# A nanobody against a DUF72 domain-containing protein

The starting design is a nanobody (VHH) modelled with all three of its CDR loops against a DUF72 domain-containing protein from the FCB group of bacteria.

Target sequence: MTPEPGFLHIGTMGWTYRDWLGSFYPRDADRKVLLQHYARVFDALEIDSTFHFIPRPEVVTSWHDRTPGTFRFTAKLPGEITHERGLVDTEDLLTPFLASMALLGERLGCVLVQLPPGFRCNKETFSRVGSFLKLLPASDFRFAFEFRHGSWIKAEVFDLLRTHGVAWTMQDHPRIMPIVPEITADFTYIRWMGNTEDPRIGHFRESVVDRTQELIKWAERLKRDILPRVDTLYGFFNNYYSGHSPTDCNRMKRLLGLDTAAPDFDRQLSLF

Starting nanobody: EVQLVESGGGLVQAGGSLRLSCVASGIDFDDSPTAWYRQPPGNERDWVATILGDQTKYADSVKGRFTVSRDNAKNTLYLQMNSLEPEDTATYYCWDEFLNIWGQGTLVTVSS

The two are predicted to dock like this:
Amino acid sequence: MTPEPGFLHIGTMGWTYRDWLGSFYPRDADRKVLLQHYARVFDALEIDSTFHFIPRPEVVTSWHDRTPGTFRFTAKLPGEITHERGLVDTEDLLTPFLASMALLGERLGCVLVQLPPGFRCNKETFSRVGSFLKLLPASDFRFAFEFRHGSWIKAEVFDLLRTHGVAWTMQDHPRIMPIVPEITADFTYIRWMGNTEDPRIGHFRESVVDRTQELIKWAERLKRDILPRVDTLYGFFNNYYSGHSPTDCNRMKRLLGLDTAAPDFDRQLSLF
Amino acid sequence: EVQLVESGGGLVQAGGSLRLSCVASGIDFDDSPTAWYRQPPGNERDWVATILGDQTKYADSVKGRFTVSRDNAKNTLYLQMNSLEPEDTATYYCWDEFLNIWGQGTLVTVSS
């Protein structure tokens, strides 16, 4: 069964990398138009900078205006909510964050709630997650949870997420979490992280780790087990997965039978 | 060649002040986050402060004592360090998200 292209959103984590000049962007690309270059190749992007700062409305409006209507952003929740406050007393940050991100309109695909490795599942933290889920306007926005401790791999956690229509985030992050292909919403979220400490990856100019077998295995899992169970998939590659996330995106899209009218990275200048 | 070069470190008495600089060469700072980190002797590199435009954020250990700023006309990131404590002794590094490179660092030693 061939997946429907309009419901698979595969892209990269971030887009502003100097190492992509000459390897994904034209070597002389103007930094002010990198998002436009990106959006000609991929239709999805995970914004990680929102972990540090709530973006200003004019910045979010710029992201909206520089991408086509079919483009989808996802964004990390601010780290102050998840990492500093541990999901407690969060409304004063959550409300302005969602107000800012709402300026993307339909281009906002999902908000990623990433919890730190030290956030372990126990009675207290399970209760905090439950209370936080009740605050989330899940009828207006999609949310996905990324846990970074194995203690969250439990049936009652998946049931809690299902009750709220919130996705369990799958991750290929072998030093941190096993691959747990649980479906808890009508959409899913996948992060291909790789190993951020891999000594073979000293830059992001090219793929240097051979992920062929992992990608084939993922494509088979997606086709057989995941895509039949969801309406929408968001999937993002970290540069550390192989060394060059645009390459990984193109490889996965090819394996899934998606249109990969991938640009010649050295010849993107021919768009003029 | 794109480089980040830190300067302004040295020996200072507790309670004193220093201003660190980080100059980008070969390419300008832009609208990307830039940050200061520090590595105390024998320890891991710790985050100190980040700036993006006019937004700043600080580690709890330095709030109220350190100020990060950036002068785009001079292509320079600054860290003003006041009320220095012996625990601030470290090699200080700057980092830029777009460039994804580190400088060589500048050593700050705070004596009792």

Numbering runs sequentially along each chain, not by an antibody scheme. In CDR1, binder D28 and D30 engage target R31. In CDR2, binder T50, L52, Q55 and K57 gather around target F53, while binder D54 forms a salt bridge with target R56. In CDR3, binder F98 lies against target T16, Y17, R18 and R31, and its backbone hydrogen-bonds to that of R18.

All structures and changes in binding here come from computation, not experiment. Each variant carries substitutions in the nanobody and is compared with the parent sequence, the best design up to that point.

## Contacts across the three loops

For N100->R, the prediction is enhanced binding. In CDR3, asparagine only grazes target F204, whereas arginine packs against both F204 and target Y17. Its long chain and flat, charged tip probably suit these aromatic rings. R100 enters the parent sequence.

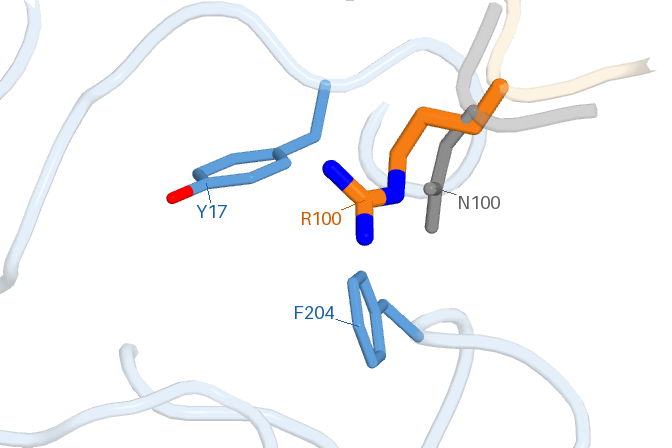
N100->R beside target Y17 and F204, with the old side chain gray, the new one orange and target residues blue. Only one of the repeated predictions is pictured each time, with dashes for its possible hydrogen bonds; some don't hold up in repeat predictions, and the text doesn't count them.

Binding with S32->F is predicted to worsen sharply. The CDR1 serine makes only slight contact with target R31, and with phenylalanine no reliable complex emerges. The ring may be too large for the site, but there are no contacts to confirm this. The parent keeps S32.

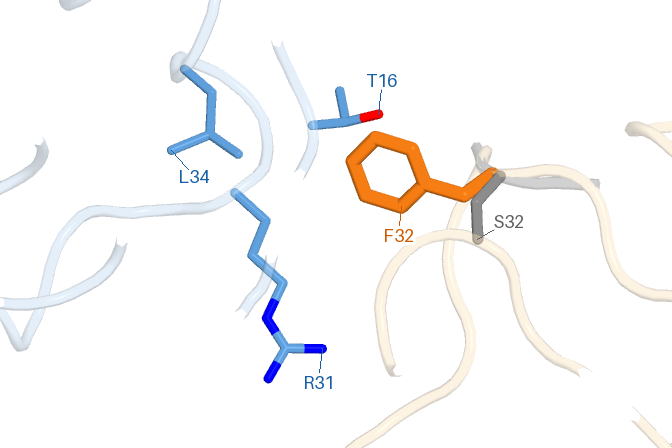
S32->F with target T16, R31 and L34.

Introduce L52->V, and the result is a predicted decline in binding. Both residues pack against target F53 from CDR2, and binder F98 even gains contact with target L34, so the contacts do not explain the loss. The shorter valine may cover the ring less well. L52 stays.

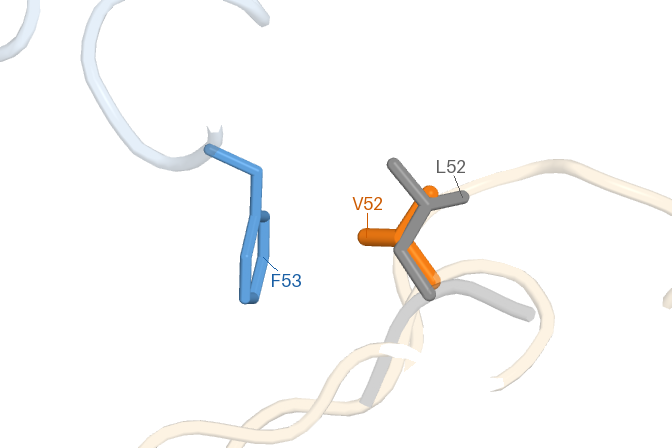
L52->V beside target F53.

If we introduce D30->E, we see steady predicted binding. In the current parent, this CDR1 aspartate only brushes target R31 and K32. Glutamate packs against R31 and keeps the negative charge, but its extra reach brings no evident benefit. D30 is retained.

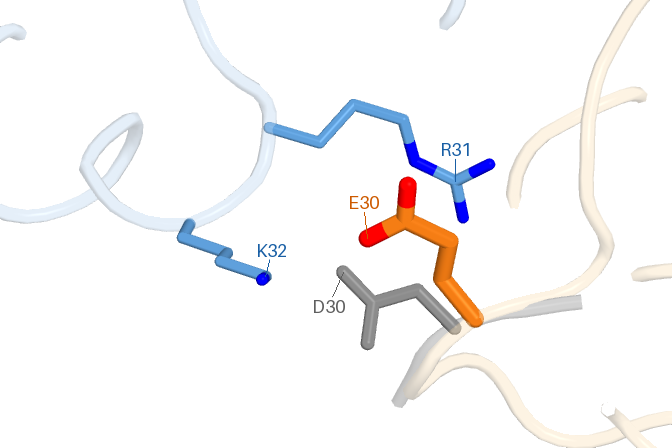
D30->E near target R31 and K32.

## CDR2 and the surface around target F53

Predicted binding by the L52->R/T56->M variant trails that of the parent by a wide margin. In the parent, binder L52 rests on target F53 and binder T56 just reaches it. The variant yields no dependable pose. Replacing a hydrophobic contact with a charged residue may be costly, but the two substitutions cannot be judged separately. Neither is kept.

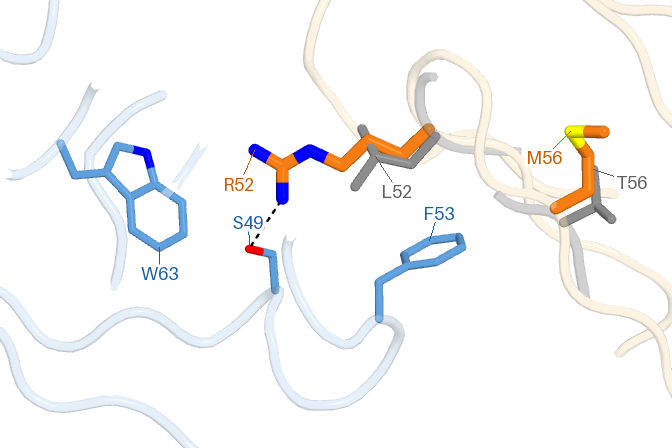
L52->R/T56->M with target S49, F53 and W63.

Set against the parent, the D28->G/K57->R variant is predicted to bind more tightly. In CDR1, glycine preserves the hydrogen bond to target R31, which uses the binder's backbone and needs no side chain. In CDR2, arginine packs against target F53 as lysine does and adds a salt bridge to target E84.

Elsewhere, binder E97 gains a hydrogen bond to target H52, and the backbone of binder L99 gains one to target R18. The salt bridge is a plausible contributor, but neither substitution is tested alone. Both are carried forward.

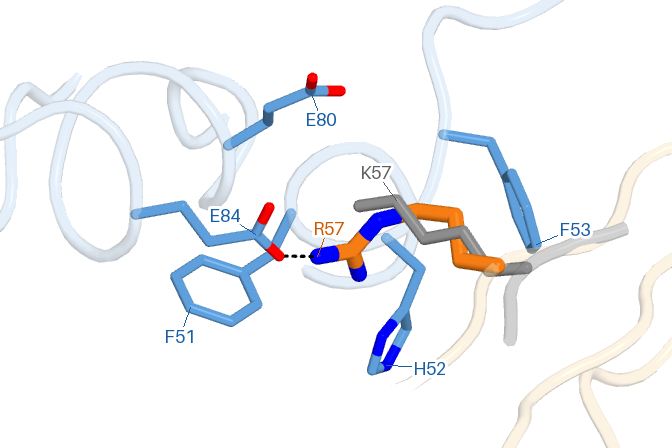
K57->R with target F51, H52, F53, E80 and E84.

For R57->S, the prediction is reduced binding. Serine still contacts target F53, packs against target H52 and hydrogen-bonds to its backbone, and binder D60 now touches target E84. However, the salt bridge to E84 disappears, as does the bond from binder E97 to H52. This suggests that arginine's reach and charge matter here, and R57 stays.

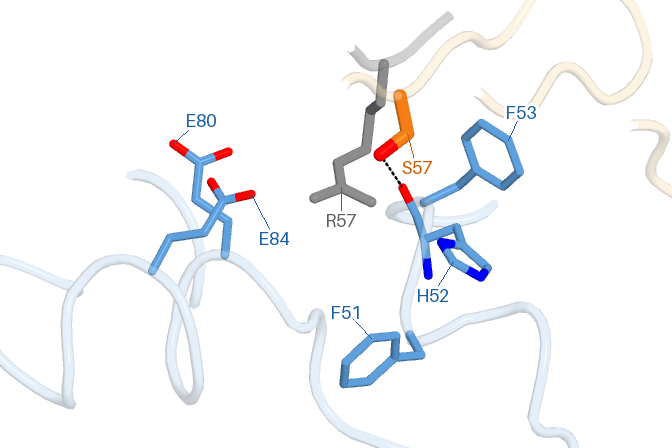
R57->S with target F51, H52, F53, E80 and E84.

## CDR3 beside target Y17, R18 and F204

Binding with R100->S worsens in the model. Serine touches target F204 but no longer reaches target Y17. Binder I27 also loses contact with target R31, and the hydrogen bonds from binder E97 and L99 are lost. Like the original asparagine, serine seems too short to span both rings. The parent is unchanged.

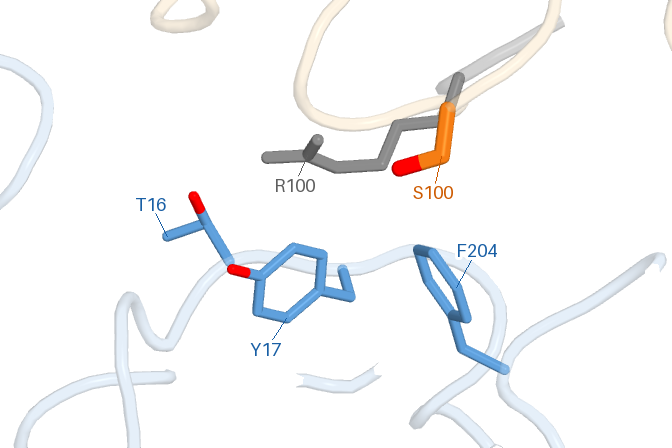
R100->S with target T16, Y17 and F204.

Introduce R100->I, and predicted binding declines steeply. Isoleucine leaves target Y17 and F204 for target T196, and the nanobody shifts. CDR1 finds new contacts, including a salt bridge from binder D30 to target R31, but binder I27 and G28 lose their hold on R31, and framework residue V2 leaves target R18. Hydrophobicity alone apparently cannot replace arginine's length and shape, so R100 remains.

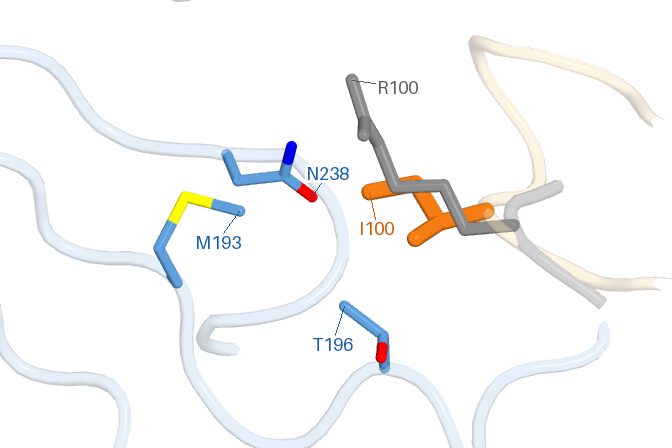
R100->I with target M193, T196 and N238, the old binder laid onto the new pose.

If we introduce L99->E, we see much looser predicted binding. With leucine, the backbone at this position hydrogen-bonds to target R18. Glutamate instead packs against R18 and forms a salt bridge with it, while neighbouring binder F98 loses its backbone bond to the same residue. The I27 and E97 contacts also disappear. A favorable charge pair seems to be poor compensation for disturbed backbone pairing, and the variant is dropped.

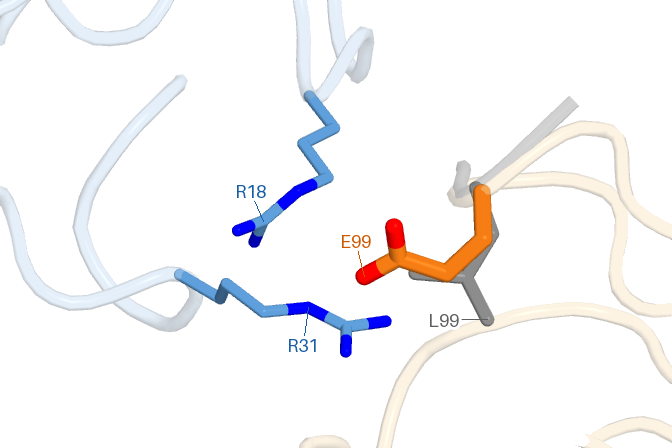
L99->E near target R18 and R31.

Predicted binding by the L99->Y variant falls far short of the parent's. Tyrosine packs against target R18 and hydrogen-bonds to target R31, but the backbone bond from position 99 to R18 is absent. Both replacements at this position lose that bond, which may be their common weakness, although the contacts do not fully explain so large a drop. L99 is kept.

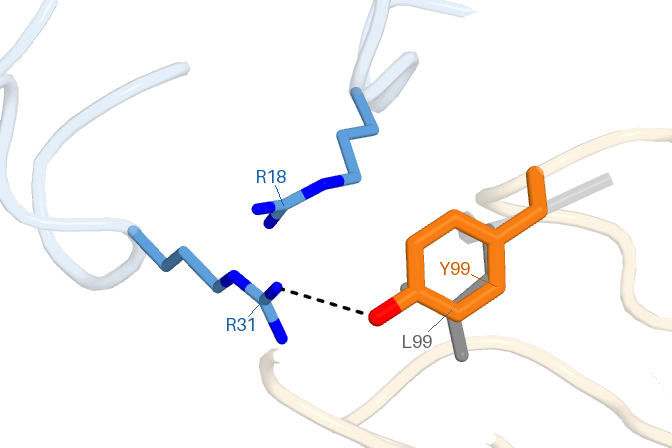
L99->Y near target R18 and R31.

## The basic patch around target R31

Compared with the parent, the D30->R variant is predicted to bind more weakly. Aspartate by this stage forms a salt bridge with target K32. Arginine gives that up and packs against target R31, bringing like charges together, while binder V2 and I27 lose their contacts. Repulsion is a likely cause, consistent with the earlier tolerance of glutamate. D30 stays.

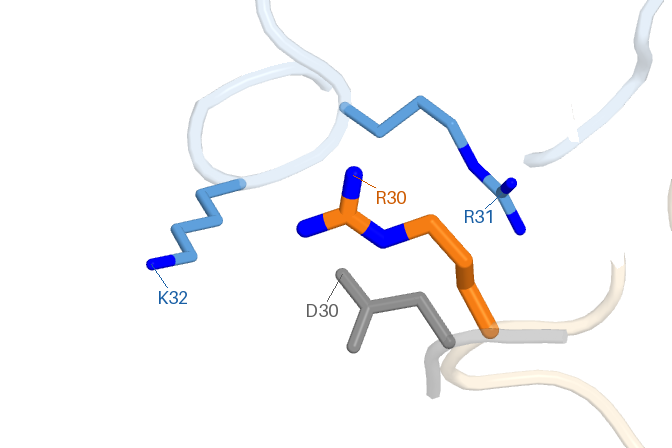
D30->R near target R31 and K32.

For F98->V, the prediction is greatly reduced binding. Phenylalanine contacts target T16, Y17, R18 and R31, whereas valine retains only Y17 and loses the backbone bond to R18. The nanobody shifts, and the contacts of binder V2, I27 and G28 are lost, though binder D30 now forms salt bridges with R18 and R31. The large ring probably anchors the original pose. F98 is retained.

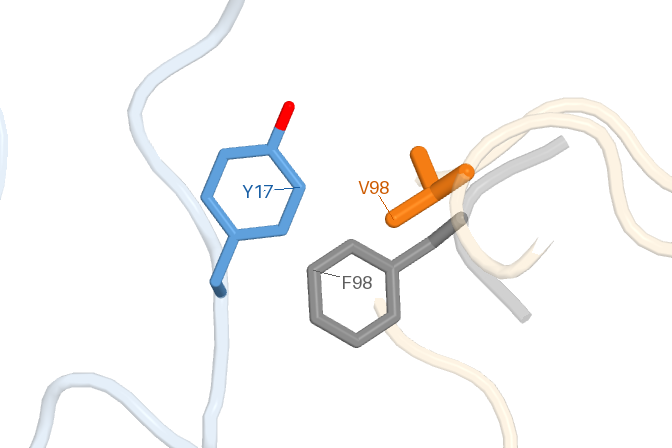
F98->V beside target Y17, the old binder laid onto the new pose.

Binding with S32->D is predicted to improve. In the current parent, serine hydrogen-bonds to target R31. Aspartate forms a salt bridge there and adds a hydrogen bond to target T16. Binder D30 also gains a salt bridge to R31, although binder I27 loses contact with it. A compact acidic side chain appears to suit this polar, positive site where phenylalanine did not. D32 is adopted.

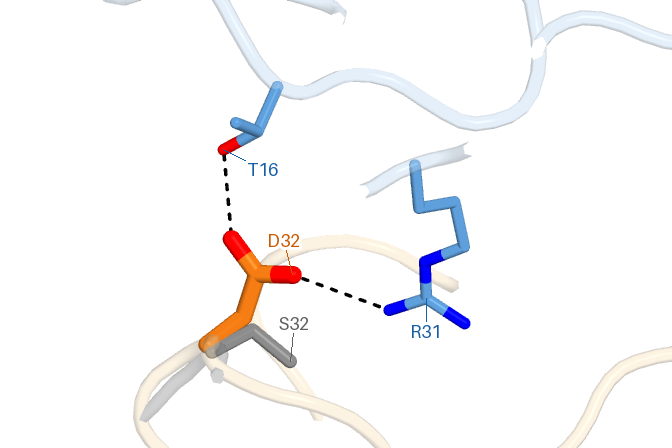
S32->D with target T16 and R31.

## What this target wants from a binder

The best design combines D28->G/S32->D/K57->R/N100->R. It has a confidently modelled interface and is predicted to bind far better than the starting nanobody.

Final sequence: EVQLVESGGGLVQAGGSLRLSCVASGIGFDDDPTAWYRQPPGNERDWVATILGDQTRYADSVKGRFTVSRDNAKNTLYLQMNSLEPEDTATYYCWDEFLRIWGQGTLVTVSS

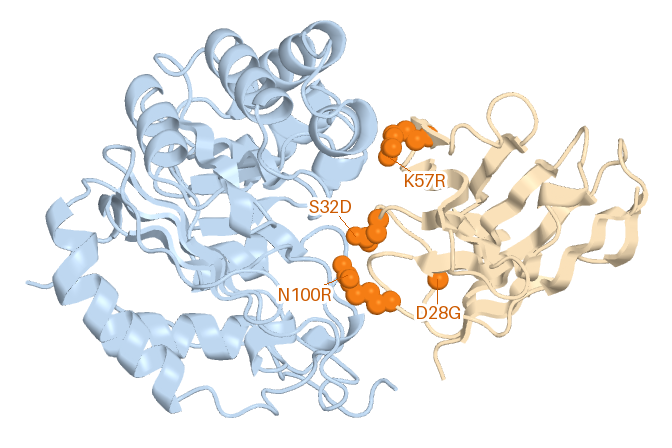
The final complex, with the target pale blue, the binder pale orange and side chains that differ from the start shown as orange spheres.

The predictions favor a CDR3 built around the aromatic ring of F98, with leucine at 99, backbone hydrogen bonds from both to target R18, and a long arginine at 100 against target Y17 and F204. In CDR1, they favor acidic residues at 30 and 32 facing target R31 and K32, while position 28 makes its contact through the backbone. In CDR2, they favor leucine at 52 against target F53 and arginine at 57 reaching target E84.

They argue against a bulky ring at 32, positive charge at 30, and shorter side chains at 52, 57, 98 or 100. They also discourage glutamate or tyrosine at 99, where new side-chain contacts come at the expense of backbone bonding to target R18.